# Substitutions in a nanobody directed at a helical HEAT repeat surface

A lone tyrosine stands among methionines, small nonpolar side chains and charged residues at the site examined here, a mostly helical surface of a HEAT repeat-containing protein from Methanosarcina thermophila. The binder is a nanobody of 122 residues. All structures and effects on binding are computed estimates, and none has been tested experimentally.

Target sequence: MKMFSIYSCGYRKKECGENVIFFIKERAFKDEHYSVRGVALQELANGWRNEPEVLQFVRDRCVHDEDNMVRGNAVSLLASLWPDEPGTFEMIMDKAVSDEHYSVRKTAMEELAKRKSAGI

Starting nanobody: QVQLQESGGGLVQPGGSLTLSCAASGYTKFILGIGWFRQAPGKENEGVAAIEIGGGTTTYADSVKGRFTISRDNAKDTVYLRMNSLKPEDTAIYYCASFSGPFFRSGGLIYWGQGTQVTVSS

This is the structural model for those sequences.
Amino acid sequence: MKMFSIYSCGYRKKECGENVIFFIKERAFKDEHYSVRGVALQELANGWRNEPEVLQFVRDRCVHDEDNMVRGNAVSLLASLWPDEPGTFEMIMDKAVSDEHYSVRKTAMEELAKRKSAGI
Amino acid sequence: QVQLQESGGGLVQPGGSLTLSCAASGYTKFILGIGWFRQAPGKENEGVAAIEIGGGTTTYADSVKGRFTISRDNAKDTVYLRMNSLKPEDTAIYYCASFSGPFFRSGGLIYWGQGTQVTVSS
């Protein structure tokens, strides 16, 4: 799955970029294996974080992915790539107390602690 | 517009116990959860424990699990952190923080208390 990294296509090429975003979103949403969904989500976020649709997609996966590892990864991506975006810390605070899985709550608490240390 | 006041910090010997309190006031009906965080000198702030106000779900850092218990008074807007089997590495300023709900907050803010010192030393 890592071998489908979009970096071989050249991120800035028009045809490659459009097809690659669609392909990665399909993997991040539909793949049966959480590990593939997690990697795809991370590749999409890191490669295209300036696209508004990507932020919304990461938010959707943070809430709706059935696997705690993917939801936790989404929390970390939101905190690291969109720290100043309106709504980021509202979502992280909600995940810290209400996600059904302990690992997601712990990850969200860690991100909140970092924000206190940064003085924000 | 939530105010948090910590109390209960102090000096204790290794192996001892201490209970911290976090009293919330202001717009407390919108609080979804309250957490405890700590910062030791020269270290980054770390999460210690959190409790969901509605459902009571608790979360603990691995370093305190089994030794610390977070709880809430059903009749009050007060959250407690009972700390047992204290170790020198638990020495820190302890802060409580409130997490506001999405329906009635105007900025998605986390509100921090002033902190209370816990010192574990022989």

Numbering is sequential along each chain and follows no antibody scheme. In the starting design, CDR3 residues Phe99 and Ile110 rest on target Met93, while CDR2 residues Thr58 and Thr59 hydrogen-bond to target Arg105. The framework also takes part: Phe37, Asn45, Tyr95 and Trp112 cover the target helix from Leu112 to Ser117, and Asp62 forms a salt bridge with target Lys106. All substitutions are in the binder, and the starting design is the first running best.

## Trial 1: R105T+G108D+I110V

If R105T+G108D+I110V is introduced, the predicted verdict for binding is severe impairment. In the running best, CDR3 residues Arg105 and Gly108 graze target Glu90, and Ile110 packs on target Met93. The variant has no reliable pose. Removing a positive charge and adding a negative one near Glu90 may be unfavorable, although no substitution is isolated.

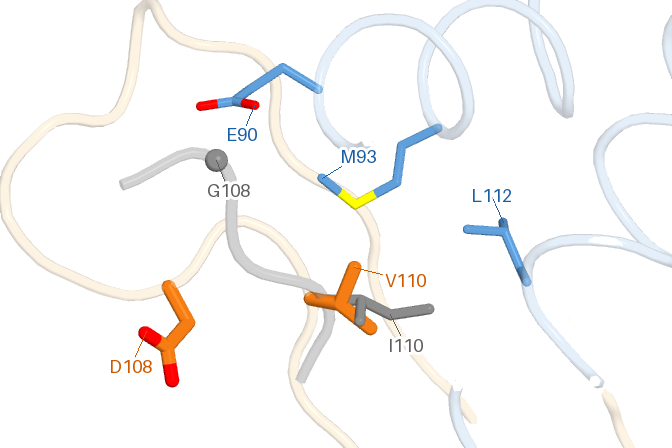
I110V and G108D overlaid on the earlier pose near target Glu90, Met93 and Leu112, with old side chains gray, new ones orange and target residues blue. These views use one predicted model apiece and draw its polar contacts as dashes; the discussion ignores those that don't recur across predictions.

## Trial 2: R105S+G107K+L109I

Our model estimates that R105S+G107K+L109I greatly diminishes binding. The original CDR3 residues make only marginal contact, Arg105 and Gly107 with target Glu90 and Leu109 with target Met93. These contacts do not explain why the variant cannot be placed with confidence.

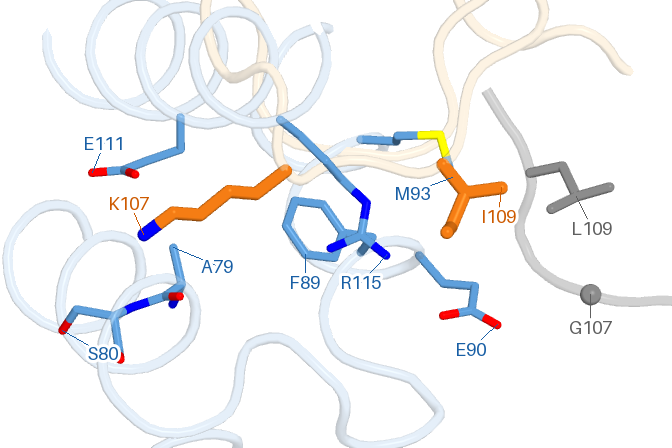
G107K and L109I overlaid on the earlier pose near target Glu90, Met93 and Arg115.

## Trial 3: P102L

P102L likely makes the nanobody a much looser binder than the running best. Pro102 in CDR3 has no stable contact with the target, yet the leucine variant lacks a dependable pose. Proline restricts the backbone, so an indirect effect on loop shape in this particular sequence is possible.

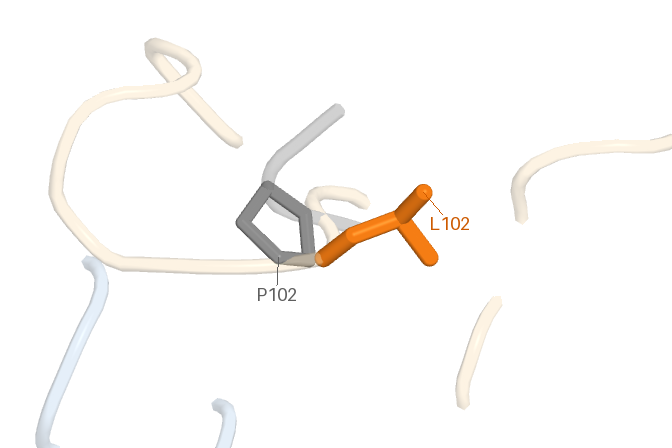
P102L, with no target residue close enough to be drawn.

## Trial 4: G33S+I51K+R105H

Of the running best and the G33S+I51K+R105H variant, the better predicted binder is the running best, by a wide margin. Gly33 in CDR1 and Ile51 in CDR2 lie at the edge of target Val97, and binder Arg105 skims target Glu90. No clear pose emerges for the variant, and such faint contacts do not identify the cause.

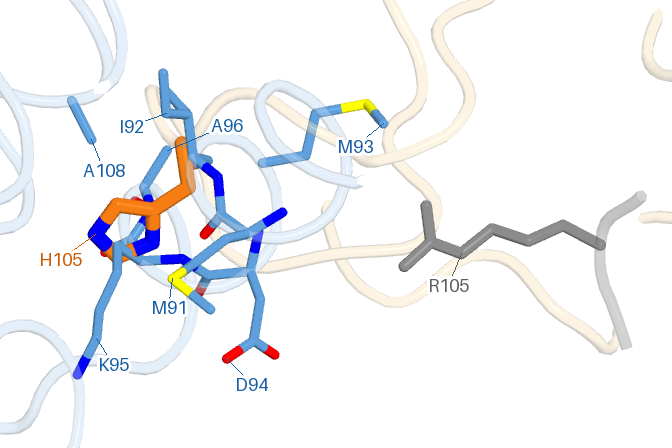
R105H overlaid on the earlier pose near target Met93, Asp94 and Lys95.

## Trial 5: G33L+F99W+G107S

With G33L+F99W+G107S, the predicted verdict is a large loss of binding. Phe99 in CDR3 normally covers target Met93, Val97 and Leu112, while binder Gly33 and Gly107 just reach target Val97 and Glu90, respectively. The variant's placement is uncertain. All three residues grow, so crowding is a plausible cause.

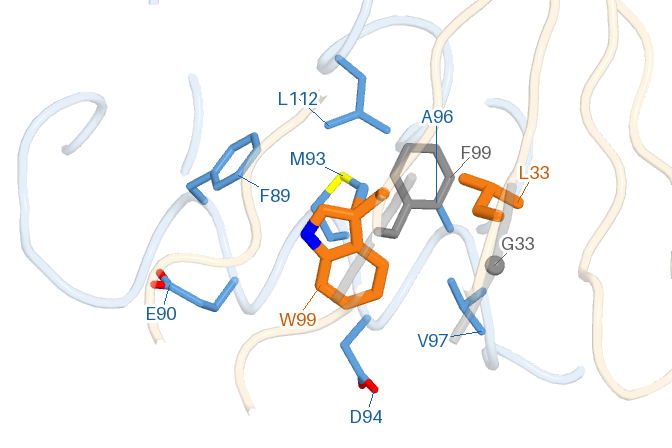
F99W and G33L near target Met93, Val97 and Leu112.

## Trial 6: G33E+T58V+T59S

Our model estimates that G33E+T58V+T59S sharply weakens binding. In CDR2, Thr58 hydrogen-bonds to target Arg105 through its backbone, and Thr59 bonds to the same arginine while packing on it and on target Tyr102 and Met109. The variant yields no trustworthy pose. Serine lacks threonine's methyl group, and Glu33 would bring charge toward nonpolar target Val97; either could contribute.

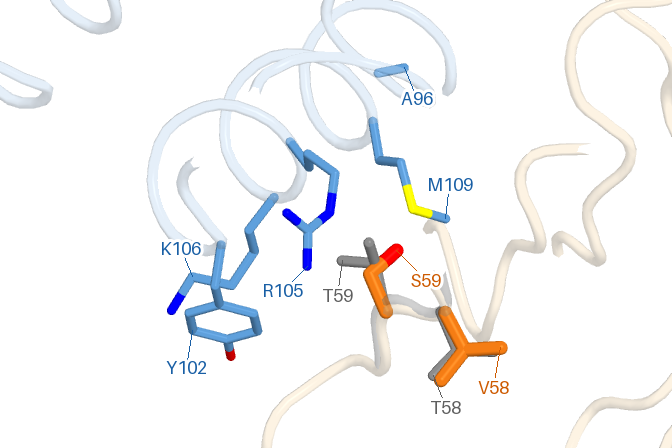
T59S and T58V overlaid on the earlier pose near target Tyr102, Arg105 and Met109.

## Trial 7: A50Y

A50Y likely makes the nanobody a far looser binder than the running best. Ala50 in CDR2 packs against target Met109, whereas the tyrosine variant has no well-defined pose. A methyl group already reaches the methionine, which suggests there is too little room for a ring.

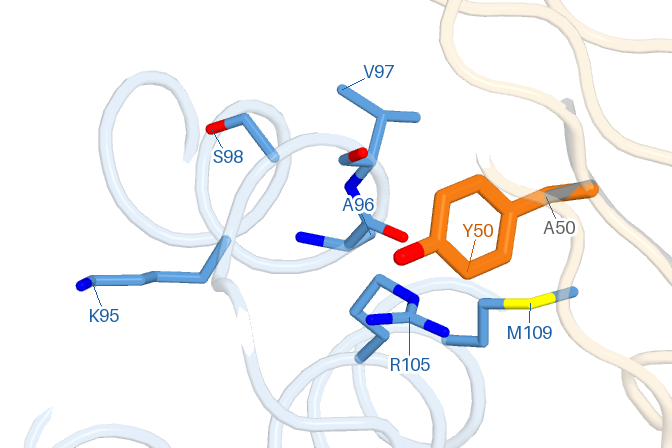
A50Y overlaid on the earlier pose near target Val97, Arg105 and Met109.

## Trial 8: G55R+P102L+I110P

Of the running best and the G55R+P102L+I110P variant, the better predicted binder is the variant. Two positions that lacked stable contacts now engage: Arg55 in CDR2 hydrogen-bonds to the backbone of target Ser98, and Leu102 packs on target Gly87, Glu90 and Met91. Pro110 keeps the contact with target Met93 and adds Leu112. Binder Phe99 gains target Ala96 and binder Leu109 gains target Arg115, although Asp62 loses its hydrogen bond to target Tyr102.

P102L alone was unfavorable, so its effect appears to depend on its companions, perhaps because Pro110 reshapes CDR3. All three substitutions are carried forward.

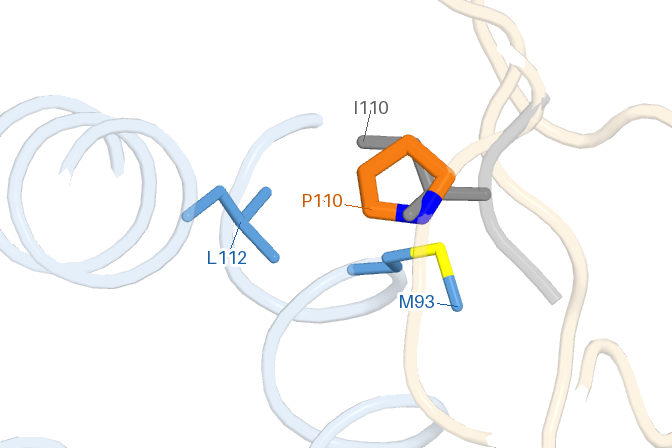
I110P beside target Met93 and Leu112.

## Trial 9: F99W+L102H+P110I

If F99W+L102H+P110I is introduced, binding is expected to suffer badly. Binder Phe99 now sits among target Met93, Ala96, Val97, Met109 and Leu112, with Leu102 and Pro110 supplying further CDR3 packing. The variant has no reliable pose. It enlarges the central ring, makes position 102 more polar and removes the proline, and these effects cannot be separated.

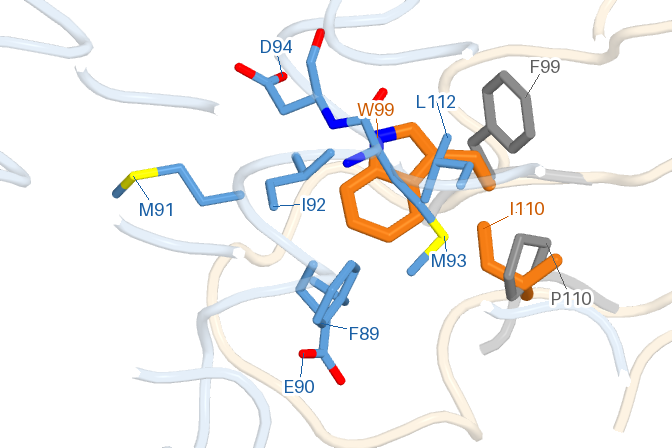
F99W and P110I overlaid on the earlier pose near target Phe89, Met93 and Leu112.

## Trial 10: L109A

Our model estimates that L109A strongly diminishes binding. Leu109 in CDR3 packs on target Arg115, whose side chain offers a nonpolar stem as well as a charge. With alanine, the complex is no longer confidently placed. A methyl group is probably too small to maintain this packing or to support the loop.

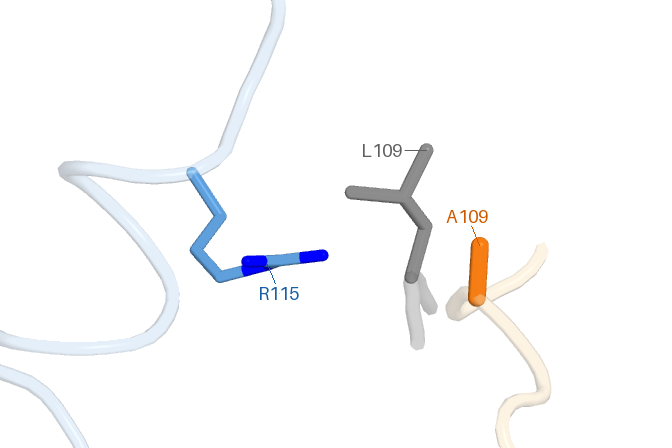
L109A overlaid on the earlier pose beside target Arg115.

## Trial 11: T57A+S106R+G107N

T57A+S106R+G107N likely makes the nanobody a looser binder than the running best. In CDR2, the packing of Thr57 on target Arg105 fades to a marginal contact with alanine. In CDR3, Ser106 has a backbone hydrogen bond to target Glu90, but Arg106 only brushes that residue despite its complementary charge. Asn107 also stays peripheral. The two weakened contacts may together account for the decline.

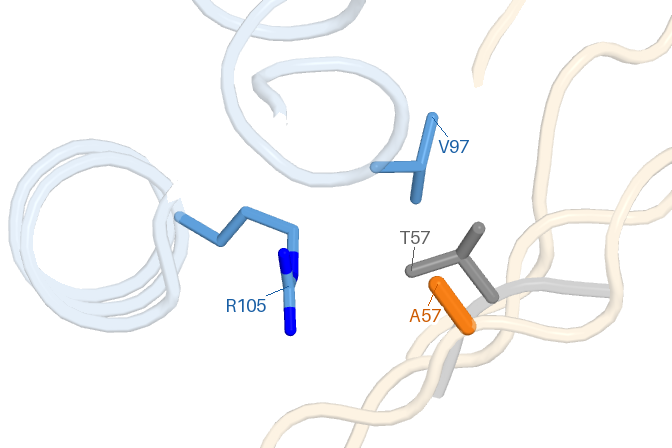
T57A near target Val97 and Arg105.

## Trial 12: T57N+S100G+L109Y

Between the running best and the T57N+S100G+L109Y variant, the prediction heavily favors the running best. Binder Thr57 and Leu109 pack on target Arg105 and Arg115, respectively, and Ser100 in CDR3 lightly touches target Glu90 and Met93. The variant's pose is unresolved. Altered packing on both arginines or a more flexible loop could be responsible.

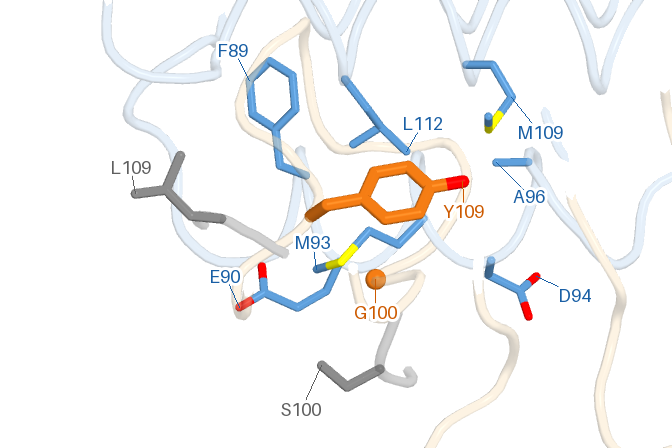
L109Y and S100G overlaid on the earlier pose near target Glu90, Met93 and Leu112.

## Trial 13: F99Y

With F99Y, the predicted verdict for binding is severe impairment. The only addition is a hydroxyl group, yet no dependable pose remains. The target residues around binder Phe99 are all nonpolar, so the hydroxyl may lack both space and a hydrogen-bond partner. A tight fit would also agree with the two unfavorable variants containing tryptophan here.

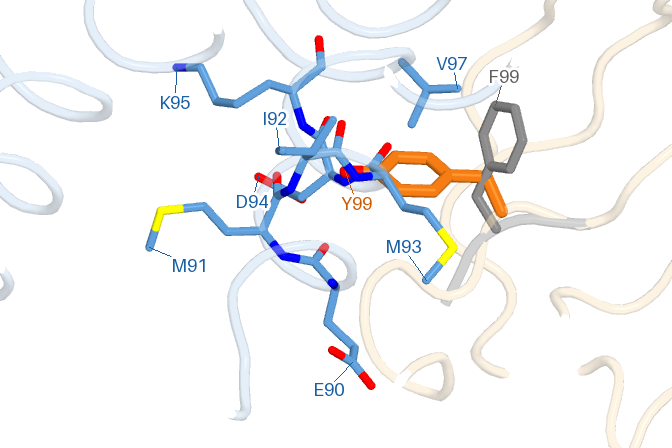
F99Y overlaid on the earlier pose near target Met93, Asp94 and Val97.

## Trial 14: R55S+R105L+P110K

Our model estimates that R55S+R105L+P110K greatly reduces binding. The substitutions remove the arginine bonded to target Ser98, the arginine near target Glu90 and the proline resting on target Met93 and Leu112. The variant cannot be placed reliably. Charged lysine seems poorly suited to that nonpolar pair, but it is not tested alone.

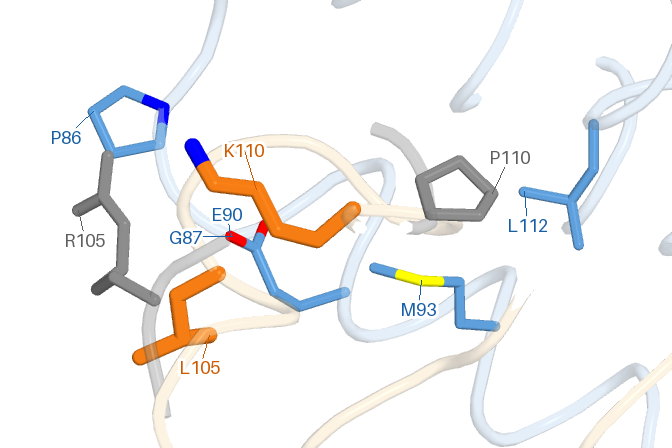
R105L and P110K overlaid on the earlier pose near target Glu90, Met93 and Leu112.

## Trial 15: E52S

E52S likely makes the nanobody a tighter binder than the running best. Glu52 in CDR2 packs on target Val97 and Ser98, whereas serine retains only Val97, and binder Arg55 loses its hydrogen bond to Ser98. The contacts alone therefore do not explain the gain. A small neutral residue may be less costly than a carboxylate to shield from water against valine. E52S is carried forward.

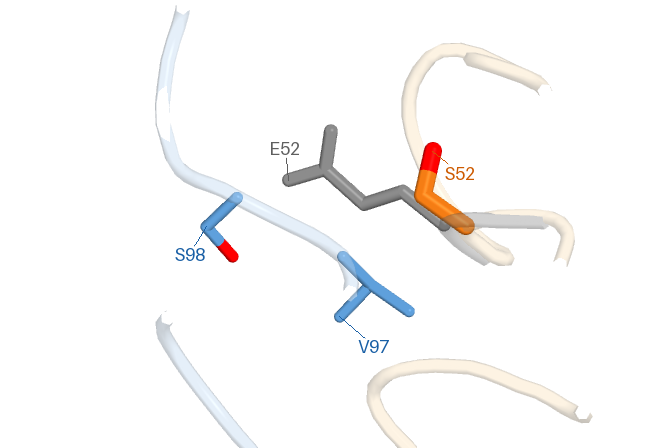
E52S beside target Val97 and Ser98.

## Trial 16: G35R+S100G+G107D

Of the running best and the G35R+S100G+G107D variant, the running best is predicted to bind far better. Gly35 in CDR1 has no stable target contact, while Ser100 and Gly107 in CDR3 both graze target Glu90. The variant gives no clear pose. Arg35 may crowd the nanobody itself, and Asp107 may be repelled by Glu90.

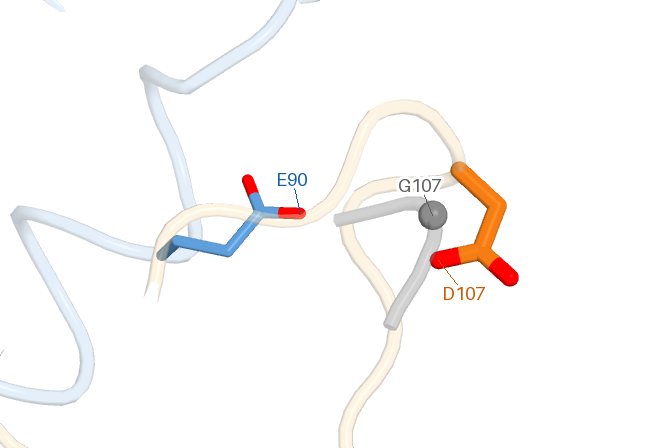
G107D overlaid on the earlier pose beside target Glu90.

## Trial 17: P110L

If P110L is introduced, the predicted verdict for binding is impairment. The pose shifts, and binder Leu110 packs on target Met109 where proline met Met93. Binder Leu32, Phe99 and Leu102 lose their packing on target Asp94, Ala96 and Glu90, respectively. Because both residues are nonpolar, the result suggests that proline's compact shape or backbone constraint helps seat CDR3.

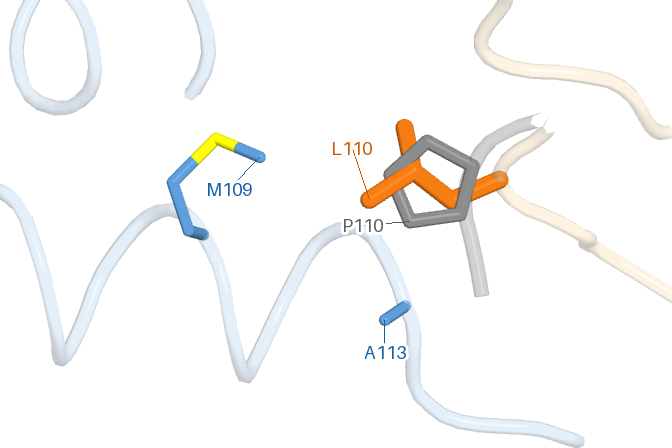
P110L near target Met109 and Ala113, with the old binder overlaid on the new pose.

## Trial 18: G101K+R105K+L109V

Our model estimates that G101K+R105K+L109V boosts binding. In CDR3, Gly101 and Arg105 only skim target Glu90, and neither replacement lysine makes a stable contact. Leu109 packs on target Ile120 at this stage, while Val109 packs on both Arg115 and Ile120. This broader packing may help, as may added positive charge near an acidic residue, but neither is isolated. All three substitutions are carried forward.

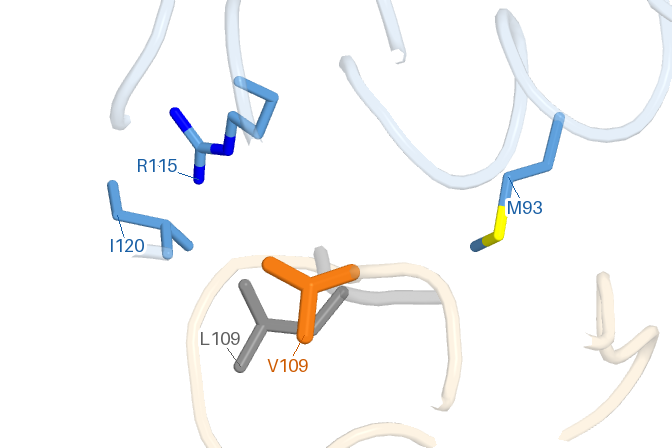
L109V near target Met93, Arg115 and Ile120.

## The final design

The overall best is the trial 18 variant, which carries E52S+G55R+G101K+P102L+R105K+L109V+I110P. It has a confidently modeled interface and is predicted to bind far better than the starting design.

Final nanobody: QVQLQESGGGLVQPGGSLTLSCAASGYTKFILGIGWFRQAPGKENEGVAAISIGRGTTTYADSVKGRFTISRDNAKDTVYLRMNSLKPEDTAIYYCASFSKLFFKSGGVPYWGQGTQVTVSS

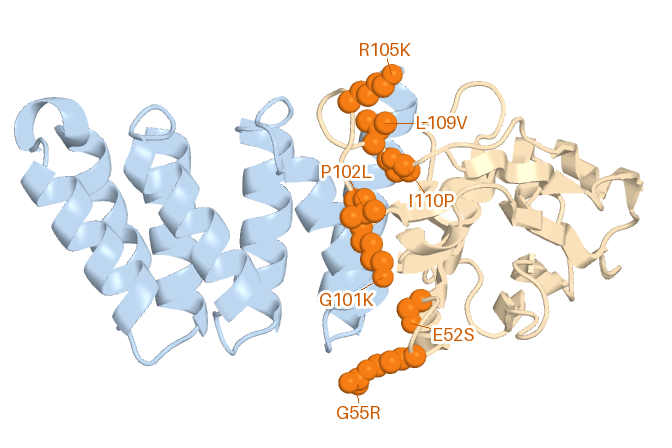
The whole final complex, with the target pale blue, the binder pale orange and side chains that differ from the start as orange spheres.

## What the target wants from a binder

The predictions favor close nonpolar packing on target Met93, Ala96, Val97, Met109 and Leu112. Phenylalanine at binder position 99 spans this patch, with proline at 110 against Met93 and Leu112, a small alanine at 50 against Met109 and a neutral serine at 52 against Val97. At binder position 109, a branched nonpolar residue such as valine suits target Arg115 and Ile120.

Polar contacts flank this core. Binder Thr57, Thr58 and Thr59 hold target Arg105 through packing and hydrogen bonds, and Asp62 pairs with target Lys106. Framework residues Phe37, Asn45, Tyr95 and Trp112 continue to cover the target helix ending at Ser117, although no trial varies them.

The predictions disfavor tyrosine at binder positions 50 and 99, alanine at 109 and leucine in place of Pro110. With less certainty, because they appear only in combinations, they also disfavor tryptophan at 99, replacement of Gly33 and aspartate near target Glu90. Leucine at binder position 102 is favored only in combination, so CDR3 substitutions are best judged in the context of the whole loop.